The target is a Sel1 repeat-containing protein from Pseudacidovorax intermedius.

Target sequence: MSTEQILEKLIDSYSAVGADEQYLIAGLVDALGSESKAKELYKIAAENGSAPAAARLGMKYDGRSSFQTGDLKQAAHWYRMAAEAGNSIAQEGLCYLYYTRMTGSTPSGATKDDGVWCLKSAEHGDYLANRWLGQMYLRGVGFDANKTEAIASFRKAALRGDGPSFVMMKALGGV

Starting minibinder: MKLEEQKKKLLELLDEIGDLKDLLYRKKYREEFQSPGDPPPDDDLSPEEIPERIDKKIKEFLELAKEYLDKKLQ

This is the structural model for those sequences.
């Protein structure tokens, strides 16, 4: 059976399988490069209860993966669904949207209360969340200014190999 | 192989494919933009080797996914 024939069979079974299987099939379609089809399938899986599919949809809309303008309201919508279900990718995604809102970089679908997702994502060891949290603590944006917490956040990201956080940690007098 | 074990393997393959795609993206950006602060690659894979590895894992995923769904839909 050819790759194309196997894929057709998997897609033909899409409505007959549960959300976990829908996510697997949508992920395969995404990996094969059929982005618009993958988004369609992820949406069905997310509406059927797949938190991972909702997280992937958030990633498709947040503007980071293609240099194209994102739809940040859709990104926040799908990320919030997955983040409330405990999905770590989505929690990082909401932190990203929050960070861009607080630093004034672009319009965002995040609310002023979404800083909690940065804390949750940082707890999971996400180096991007720890880098962003360090910047926010340093500047007092989104959180009260706190040099000690900034250094701690940058250190956590640096331990995961994040060079920008290592530079910031050293510049601030951290070890 | 039990159904739960097959599902776990499928999820692992999908993660591995994603990791390889991210690695290819980072190597592409290092060459074009010289981002010295980015995390270093975890291995010595060349940009030419990464697509072949992705293709092999996609093929493995397809074969396992067919078997898994045939059993699940019985």
């Amino acid at each position: 059976m050819s790759t194309e024939q196997i894929l057709e069979k998997l897609i033909d079974s899409y409505s007959a399988v549960g959300a976990d299987e829908q996510y697997l099939i949508a992920g395969l379609v995404d990996a094969l490069g059929s982005e618009s089809k993958a988004k369609e399938l992820y949406k069905i899986a997310a509406e059927n209860g797949s938190a991972p599919a909702a997280a992937r949809l958030g990633m498709k809309y947040d503007g980071r993966s293609s240099f194209q303008t994102g739809d940040l309201k859709q990104a926040a919508h799908w990320y919030r669904m997955a983040a409330e279900a405990g999905n770590s990718i989505a929690q990082e995604g909401l932190c990203y949207l929050y960070y861009t809102r607080m630093t004034g970089s672009t319009p965002s679908g995040a609310t002023k209360d979404d800083g909690v997702w940065c804390l949750k994502s940082a707890e999971h060891g996400d180096y991007l969340a720890n880098r962003w949290l360090g910047q926010m603590y340093l500047r007092g944006v989104g959180f009260d200014a706190n040099k000690t917490e900034a250094i701690a956040s940058f250190r956590k990201a640096a331990l995961r190999g994040d060079g920008p956080s290592f530079v910031m940690m050293k510049a601030l007098g951290g070890v | 192989m039990k159904l739960e074990e097959q599902k776990k393997k499928l999820l692992e393959l999908l993660d591995e494919i994603g990791d390889l795609k991210d690695l290819l993206y980072r190597k592409k950006y290092r060459e074009e933009f010289q981002s010295p602060g980015d995390p270093p690659p975890d291995d010595d894979l060349s940009p030419e080797e990464i697509p072949e590895r992705i293709d092999k894992k996609i093929k493995e995923f397809l074969e396992l996914a067919k078997e898994y769904l045939d059993k699940k839909l019985q």

All structures and binding changes described here are computed predictions, unconfirmed by measurement.

## Candidate 1

Q: In the model, do the binder mutations L14E, I17E and Y68N tighten or loosen the complex?

A: They loosen it greatly, leaving no reliable pose. In the binder's first helix, L14 rests against target Y23, L24 and G27, and I17 grazes target A31. Y68, in the second helix, hydrogen-bonds to target E21. Burying glutamates against a largely nonpolar surface is probably costly, but no single mutation can be blamed. The starting design remains the current lead.

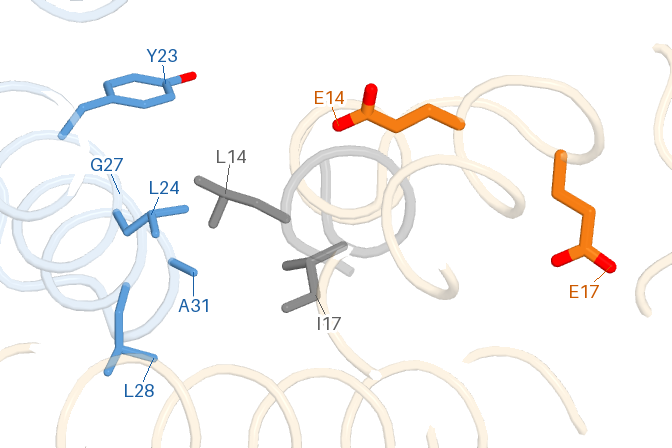
L14E and I17E on the earlier pose near target Y23, L24 and A31, with old side chains gray, new ones orange and target residues blue. The close-ups each come from a single predicted structure, whose polar contacts are dashed; the text follows the consensus of the predictions, so the two can differ.

## Candidate 2

Q: Does A65K damage predicted binding?

A: It does; binding suffers. This second-helix alanine fits against target L10. Lysine meets target I6 instead, the pose shifts, and binder K21 loses target A31. A long, charged side chain seems ill suited to this hydrophobic spot.

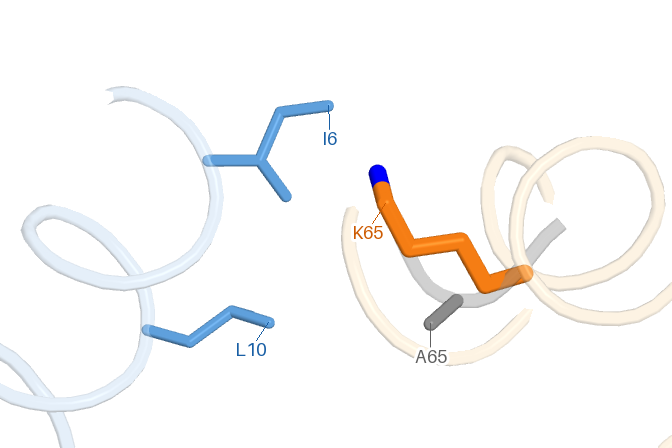
A65K with target I6 and L10.

## Candidate 3

Q: Is P36S neutral for predicted binding?

A: No, it's beneficial, and the current lead now carries it. Neither residue holds a steady target contact from this loop position, so contacts don't explain the gain. Removing proline may give the loop useful freedom.

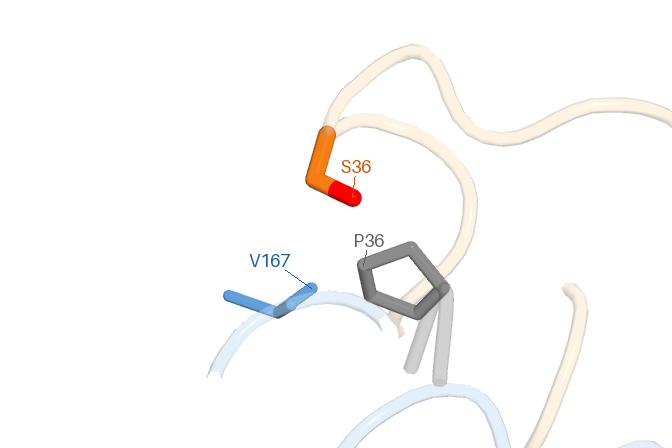
P36S near target V167, with the old binder laid onto the new pose.

## Candidate 4

Q: Does L14M tighten or loosen the modelled complex?

A: It loosens it greatly. Methionine touches the same target residues as leucine, Y23, L24 and G27, so the cause is unclear. Leucine's branched shape may matter as much as its hydrophobicity.

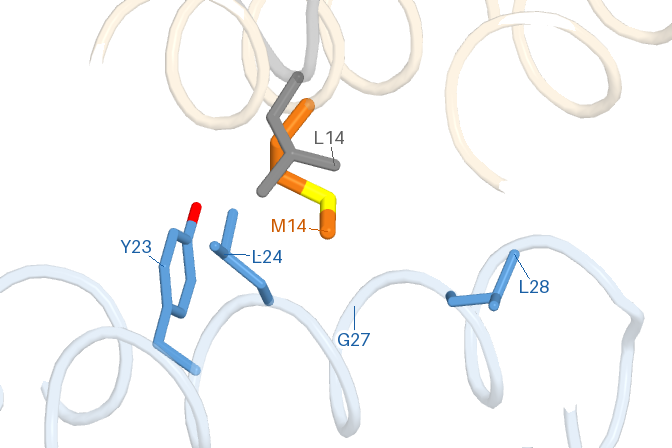
L14M with target Y23, L24, G27 and L28.

## Candidate 5

Q: Do L11Q and K66A damage predicted binding?

A: They don't; binding improves, and both join the current lead. In the first helix, Q11 gives up most of leucine's packing on target Y23 and L24. In the second, A66 still meets target I6 but removes a positive charge near target K9. Relieving that repulsion may help, though the mutations aren't tested separately.

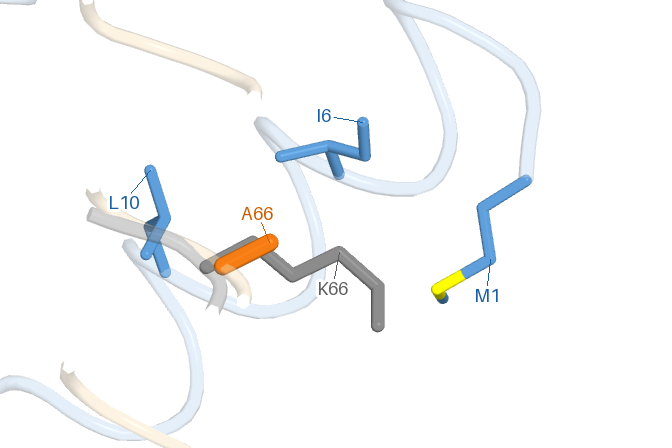
K66A with target M1, I6 and L10.

## Candidate 6

Q: Are K21V and G37V together neutral in the model?

A: No, they're highly detrimental. From the first helix, binder K21 lies against target A31 and hydrogen-bonds to the backbone of target D30 and A31. Valine is short, has no side-chain donor, and loses all of this. In the loop, V37 only brushes the target around G163. The lost lysine is the likelier cause.

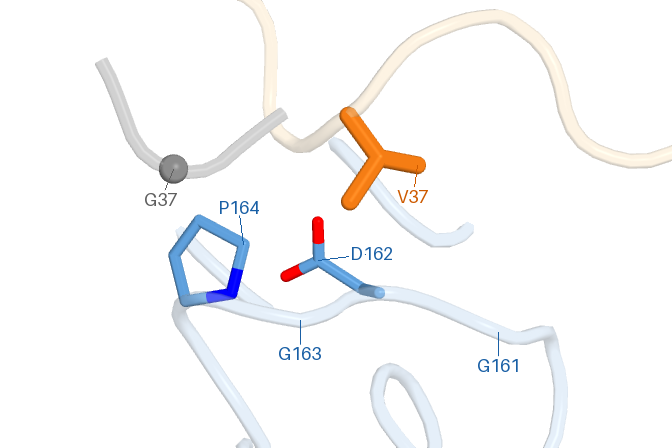
G37V near target G161 to P164, with the old binder laid onto the new pose.

## Candidate 7

Q: Do K7V and L62V tighten or loosen the modelled complex?

A: They loosen it greatly. K7V removes the first helix's salt bridge to target D20. In the second helix, the shorter V62 keeps target T3, I6 and L28 but no longer reaches L7. Either loss could matter.

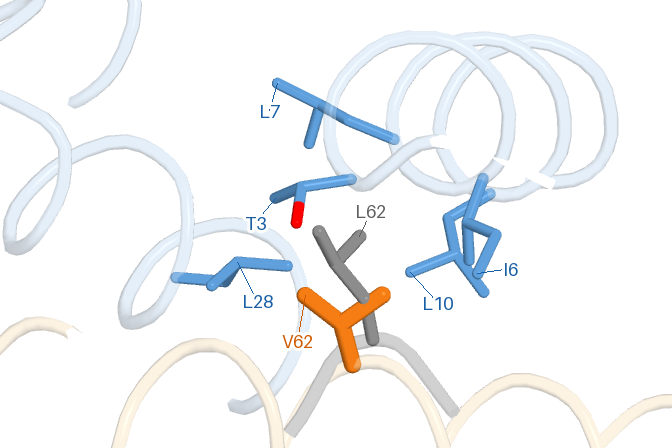
L62V with target T3, I6, L7 and L28.

## Candidate 8

Q: Does Y68R damage predicted binding?

A: It does; binding suffers. Tyrosine both hydrogen-bonds to target E21 and packs against it. Arginine offers a salt bridge instead, and neighboring binder L69 also loses its contact with that glutamate. The ring's fit appears to be worth more than another charge pair.

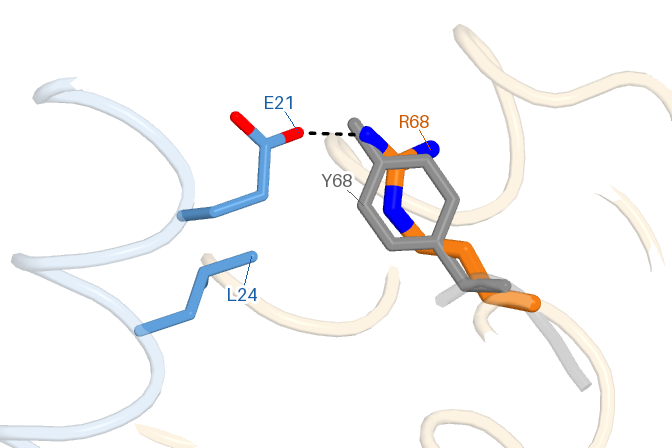
Y68R with target E21 and L24.

## Candidate 9

Q: Is the pair D15P and K72M neutral for predicted binding?

A: No, it's detrimental. Two salt bridges disappear: binder D15 to target R56, and binder K72, in the second helix, to target E21. Methionine's packing on target V17 and E21 apparently cannot compensate, and proline may also distort the first helix.

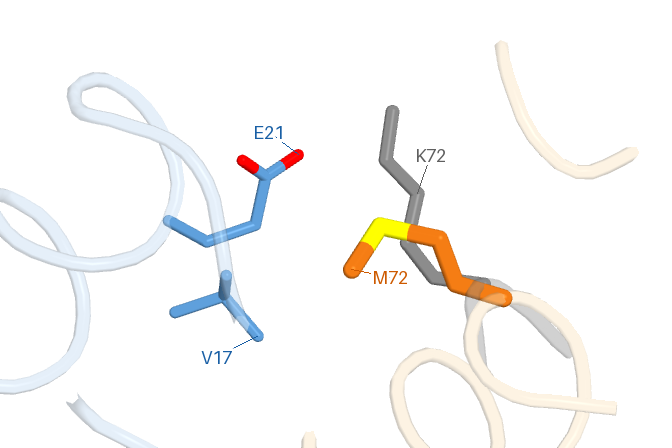
K72M with target V17 and E21.

## Candidate 10

Q: In the model, do D22E, S35Y and G37H tighten or loosen the complex?

A: They tighten it, and all three enter the current lead. Where the loop's S35 had no steady contact, tyrosine lies against target M59 and R64 and hydrogen-bonds to target D62 and the M59 backbone. Nearby, binder E32 pairs with target R131, and binder Q34 engages target R64. H37 only skims target Y127 and R160, while first-helix position 22 stays off the target. Tyrosine, with its ring and hydroxyl, plausibly anchors the loop, though its effect isn't isolated.

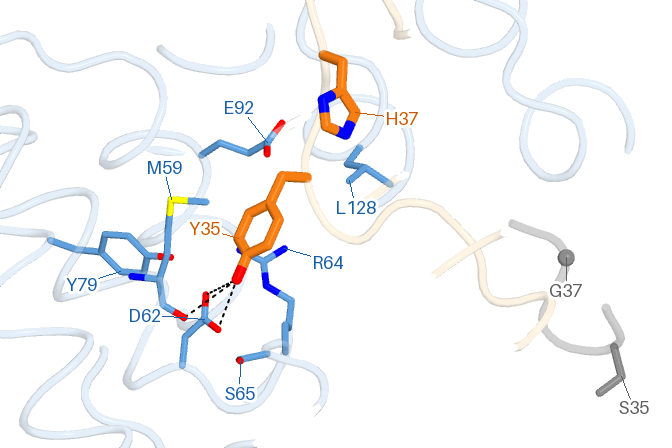
S35Y and G37H near target M59, D62 and R64, with the old binder laid onto the new pose.

## Candidate 11

Q: Do K8A, D15S and R26F damage predicted binding?

A: They do; binding suffers. Of these first-helix residues, only D15 holds the target, and uncharged serine loses its salt bridge to target R56. The loop also drops hydrogen bonds, from binder Q34 to target R64 and from binder S36 to target E92, so the harm may be partly indirect.

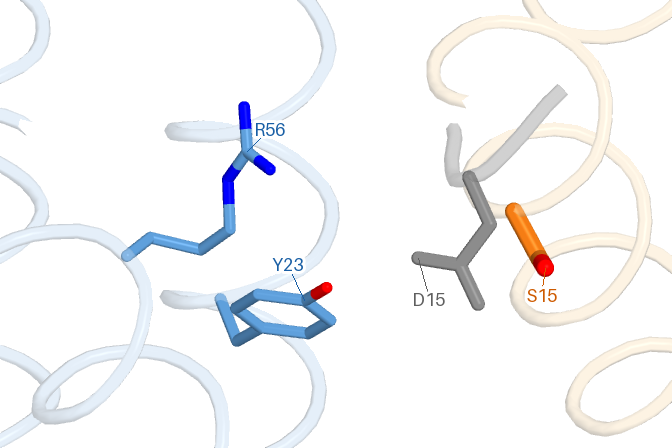
D15S with target Y23 and R56.

## Candidate 12

Q: Is I58K neutral for predicted binding?

A: No, it's highly detrimental. This second-helix isoleucine sits against target A31 and L32. Lysine keeps both contacts and adds a hydrogen bond to the target A31 backbone, but that probably cannot repay putting a charge on a hydrophobic patch.

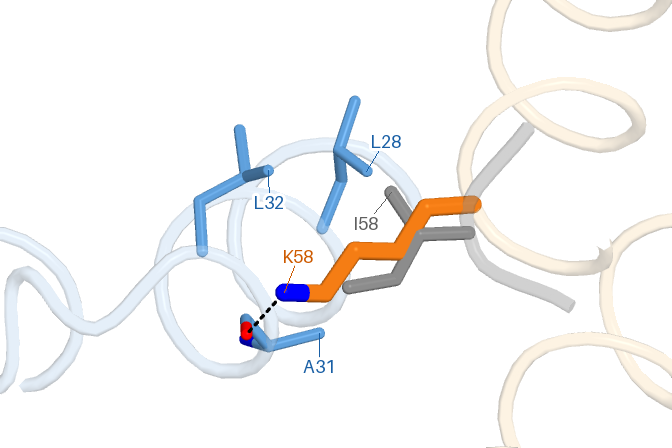
I58K with target L28, A31 and L32.

## Candidate 13

Q: Do K21L, Y25R and E32D tighten or loosen the modelled complex?

A: They loosen it. Leucine still touches target A31 but cannot form lysine's hydrogen bonds to the target backbone. The loop's D32, shorter than glutamate, loses the salt bridge to target R131. First-helix position 25 has no steady contact either way. Both losses may contribute.

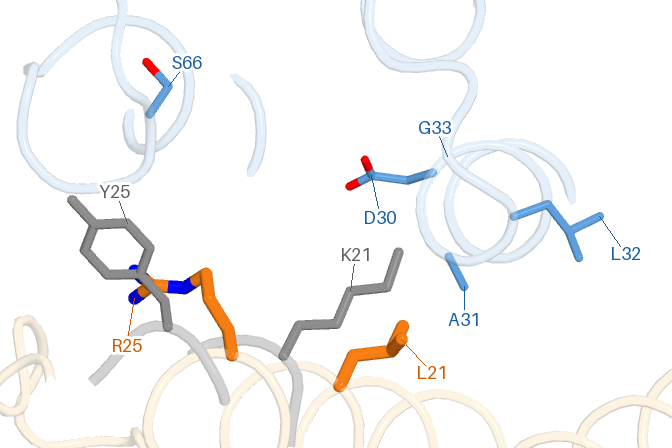
K21L and Y25R with target D30, A31, L32 and G33.

## Candidate 14

Q: Does E52Q damage predicted binding?

A: It doesn't; binding is stable, and the current lead is retained. Neither side chain engages the target from this second-helix position, so its charge seems to matter little.

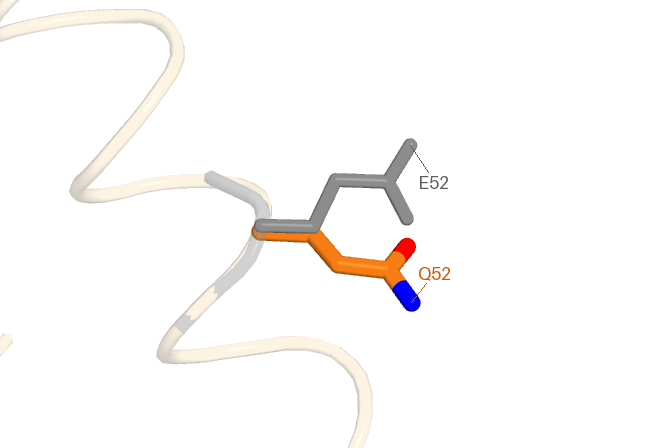
E52Q, with no target residue close enough to draw.

## Candidate 15

Q: Is K72E neutral in the model?

A: No, it's highly detrimental. The salt bridge to target E21 gives way to two negative charges close together. Attraction turning into repulsion is the likely cause, consistent with the setback when K72M and D15P were combined.

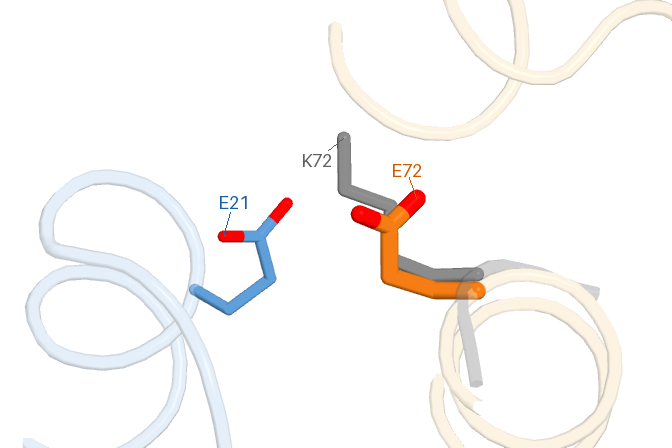
K72E with target E21.

## Candidate 16

Q: Do F33Y, I58E and A65L tighten or loosen the modelled complex?

A: They loosen it. Binder L65 extends alanine's contact with target L10 to target L24, I25 and L28. However, binder E58 loses target L32, binder L14 loses target L24, and the loop's Y33 gives up a faint touch on target Y127 and L128. Charge at position 58 is again suspect, while leucine's own effect remains unknown.

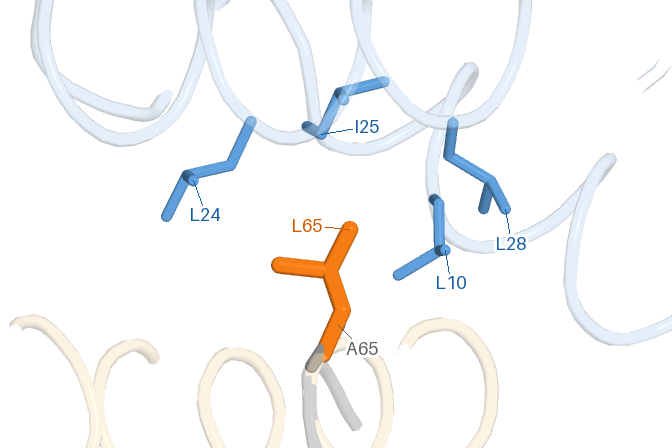
A65L with target L10, L24, I25 and L28.

## Candidate 17

Q: Do I17E, K21F and F33A damage predicted binding?

A: They do, severely, and the model finds no dependable pose. Glutamate replaces a hydrophobic contact with target A31, phenylalanine cannot supply lysine's hydrogen bonds, and alanine removes a loop ring near target Y127. Two mutations thus disturb the same patch around target A31, though their shares can't be separated.

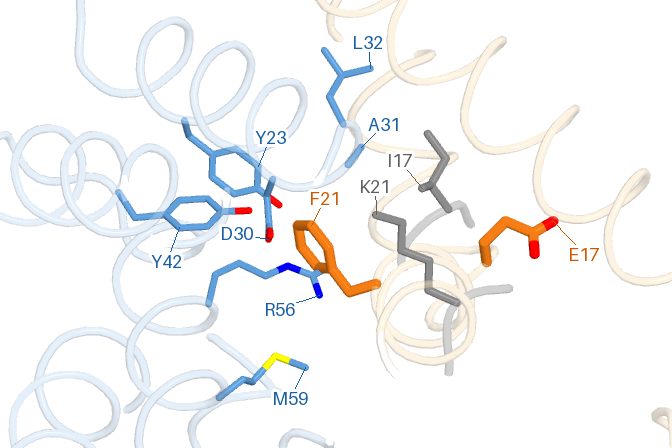
K21F and I17E on the earlier pose near target D30, A31 and L32.

## Candidate 18

Q: Is A66V neutral for predicted binding?

A: Yes, essentially neutral. Valine sits more firmly against target I6 than alanine does, without a clear benefit, so the current lead keeps alanine.

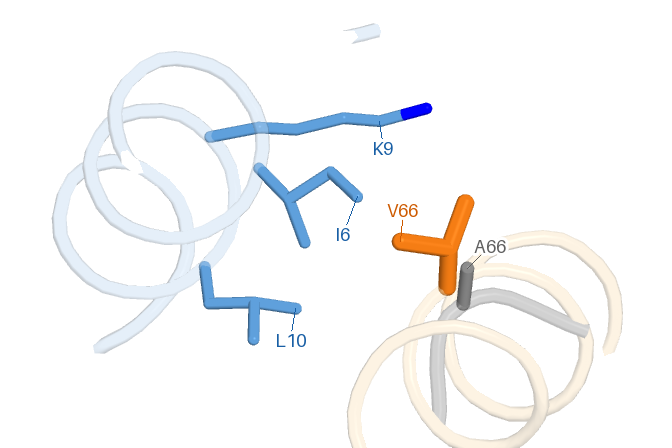
A66V with target I6, K9 and L10.

## What the predictions favor

The best design is candidate 10, which carries L11Q, D22E, S35Y, P36S, G37H and K66A. It is predicted to bind far better than the start.

Final sequence: MKLEEQKKKLQELLDEIGDLKELLYRKKYREEFQYSHDPPPDDDLSPEEIPERIDKKIKEFLELAAEYLDKKLQ

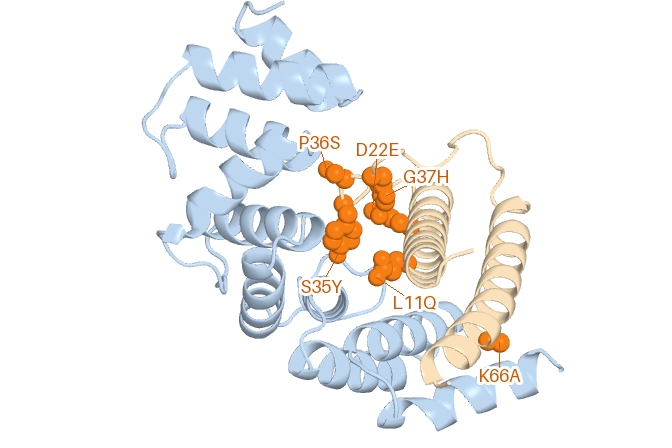
The final complex, with the target pale blue, the binder pale orange and side chains that differ from the start as orange spheres.

The predictions favor a hydrophobic core of binder L10, L14, I17, I58, F61, L62, A65 and L69, covering the target's helical surface that includes I6, L10, L24, L28, A31 and L32. Shape appears to matter here, since even methionine fares badly at binder position 14.

Around that core they favor complementary charges: binder K7 with target D20, binder D15 with target R56, binder D70 with target K9, and binder K72 with target E21. Binder Y68 also holds that glutamate, and binder K21 supplies hydrogen bonds to the target backbone at D30 and A31.

The binder's loop adds polar contacts in the model: E32 with target R131, Q34 with target R64, Y35 with target M59 and D62, and S36 with target E92 and the backbone of target Y127 and L128.

The predictions argue against charges in the core, especially at binder positions 58 and 65, and against an acidic residue at 72. Less certainly, because the mutations come in groups, they disfavor replacing binder K21 with a nonpolar residue or placing a positive charge near target K9.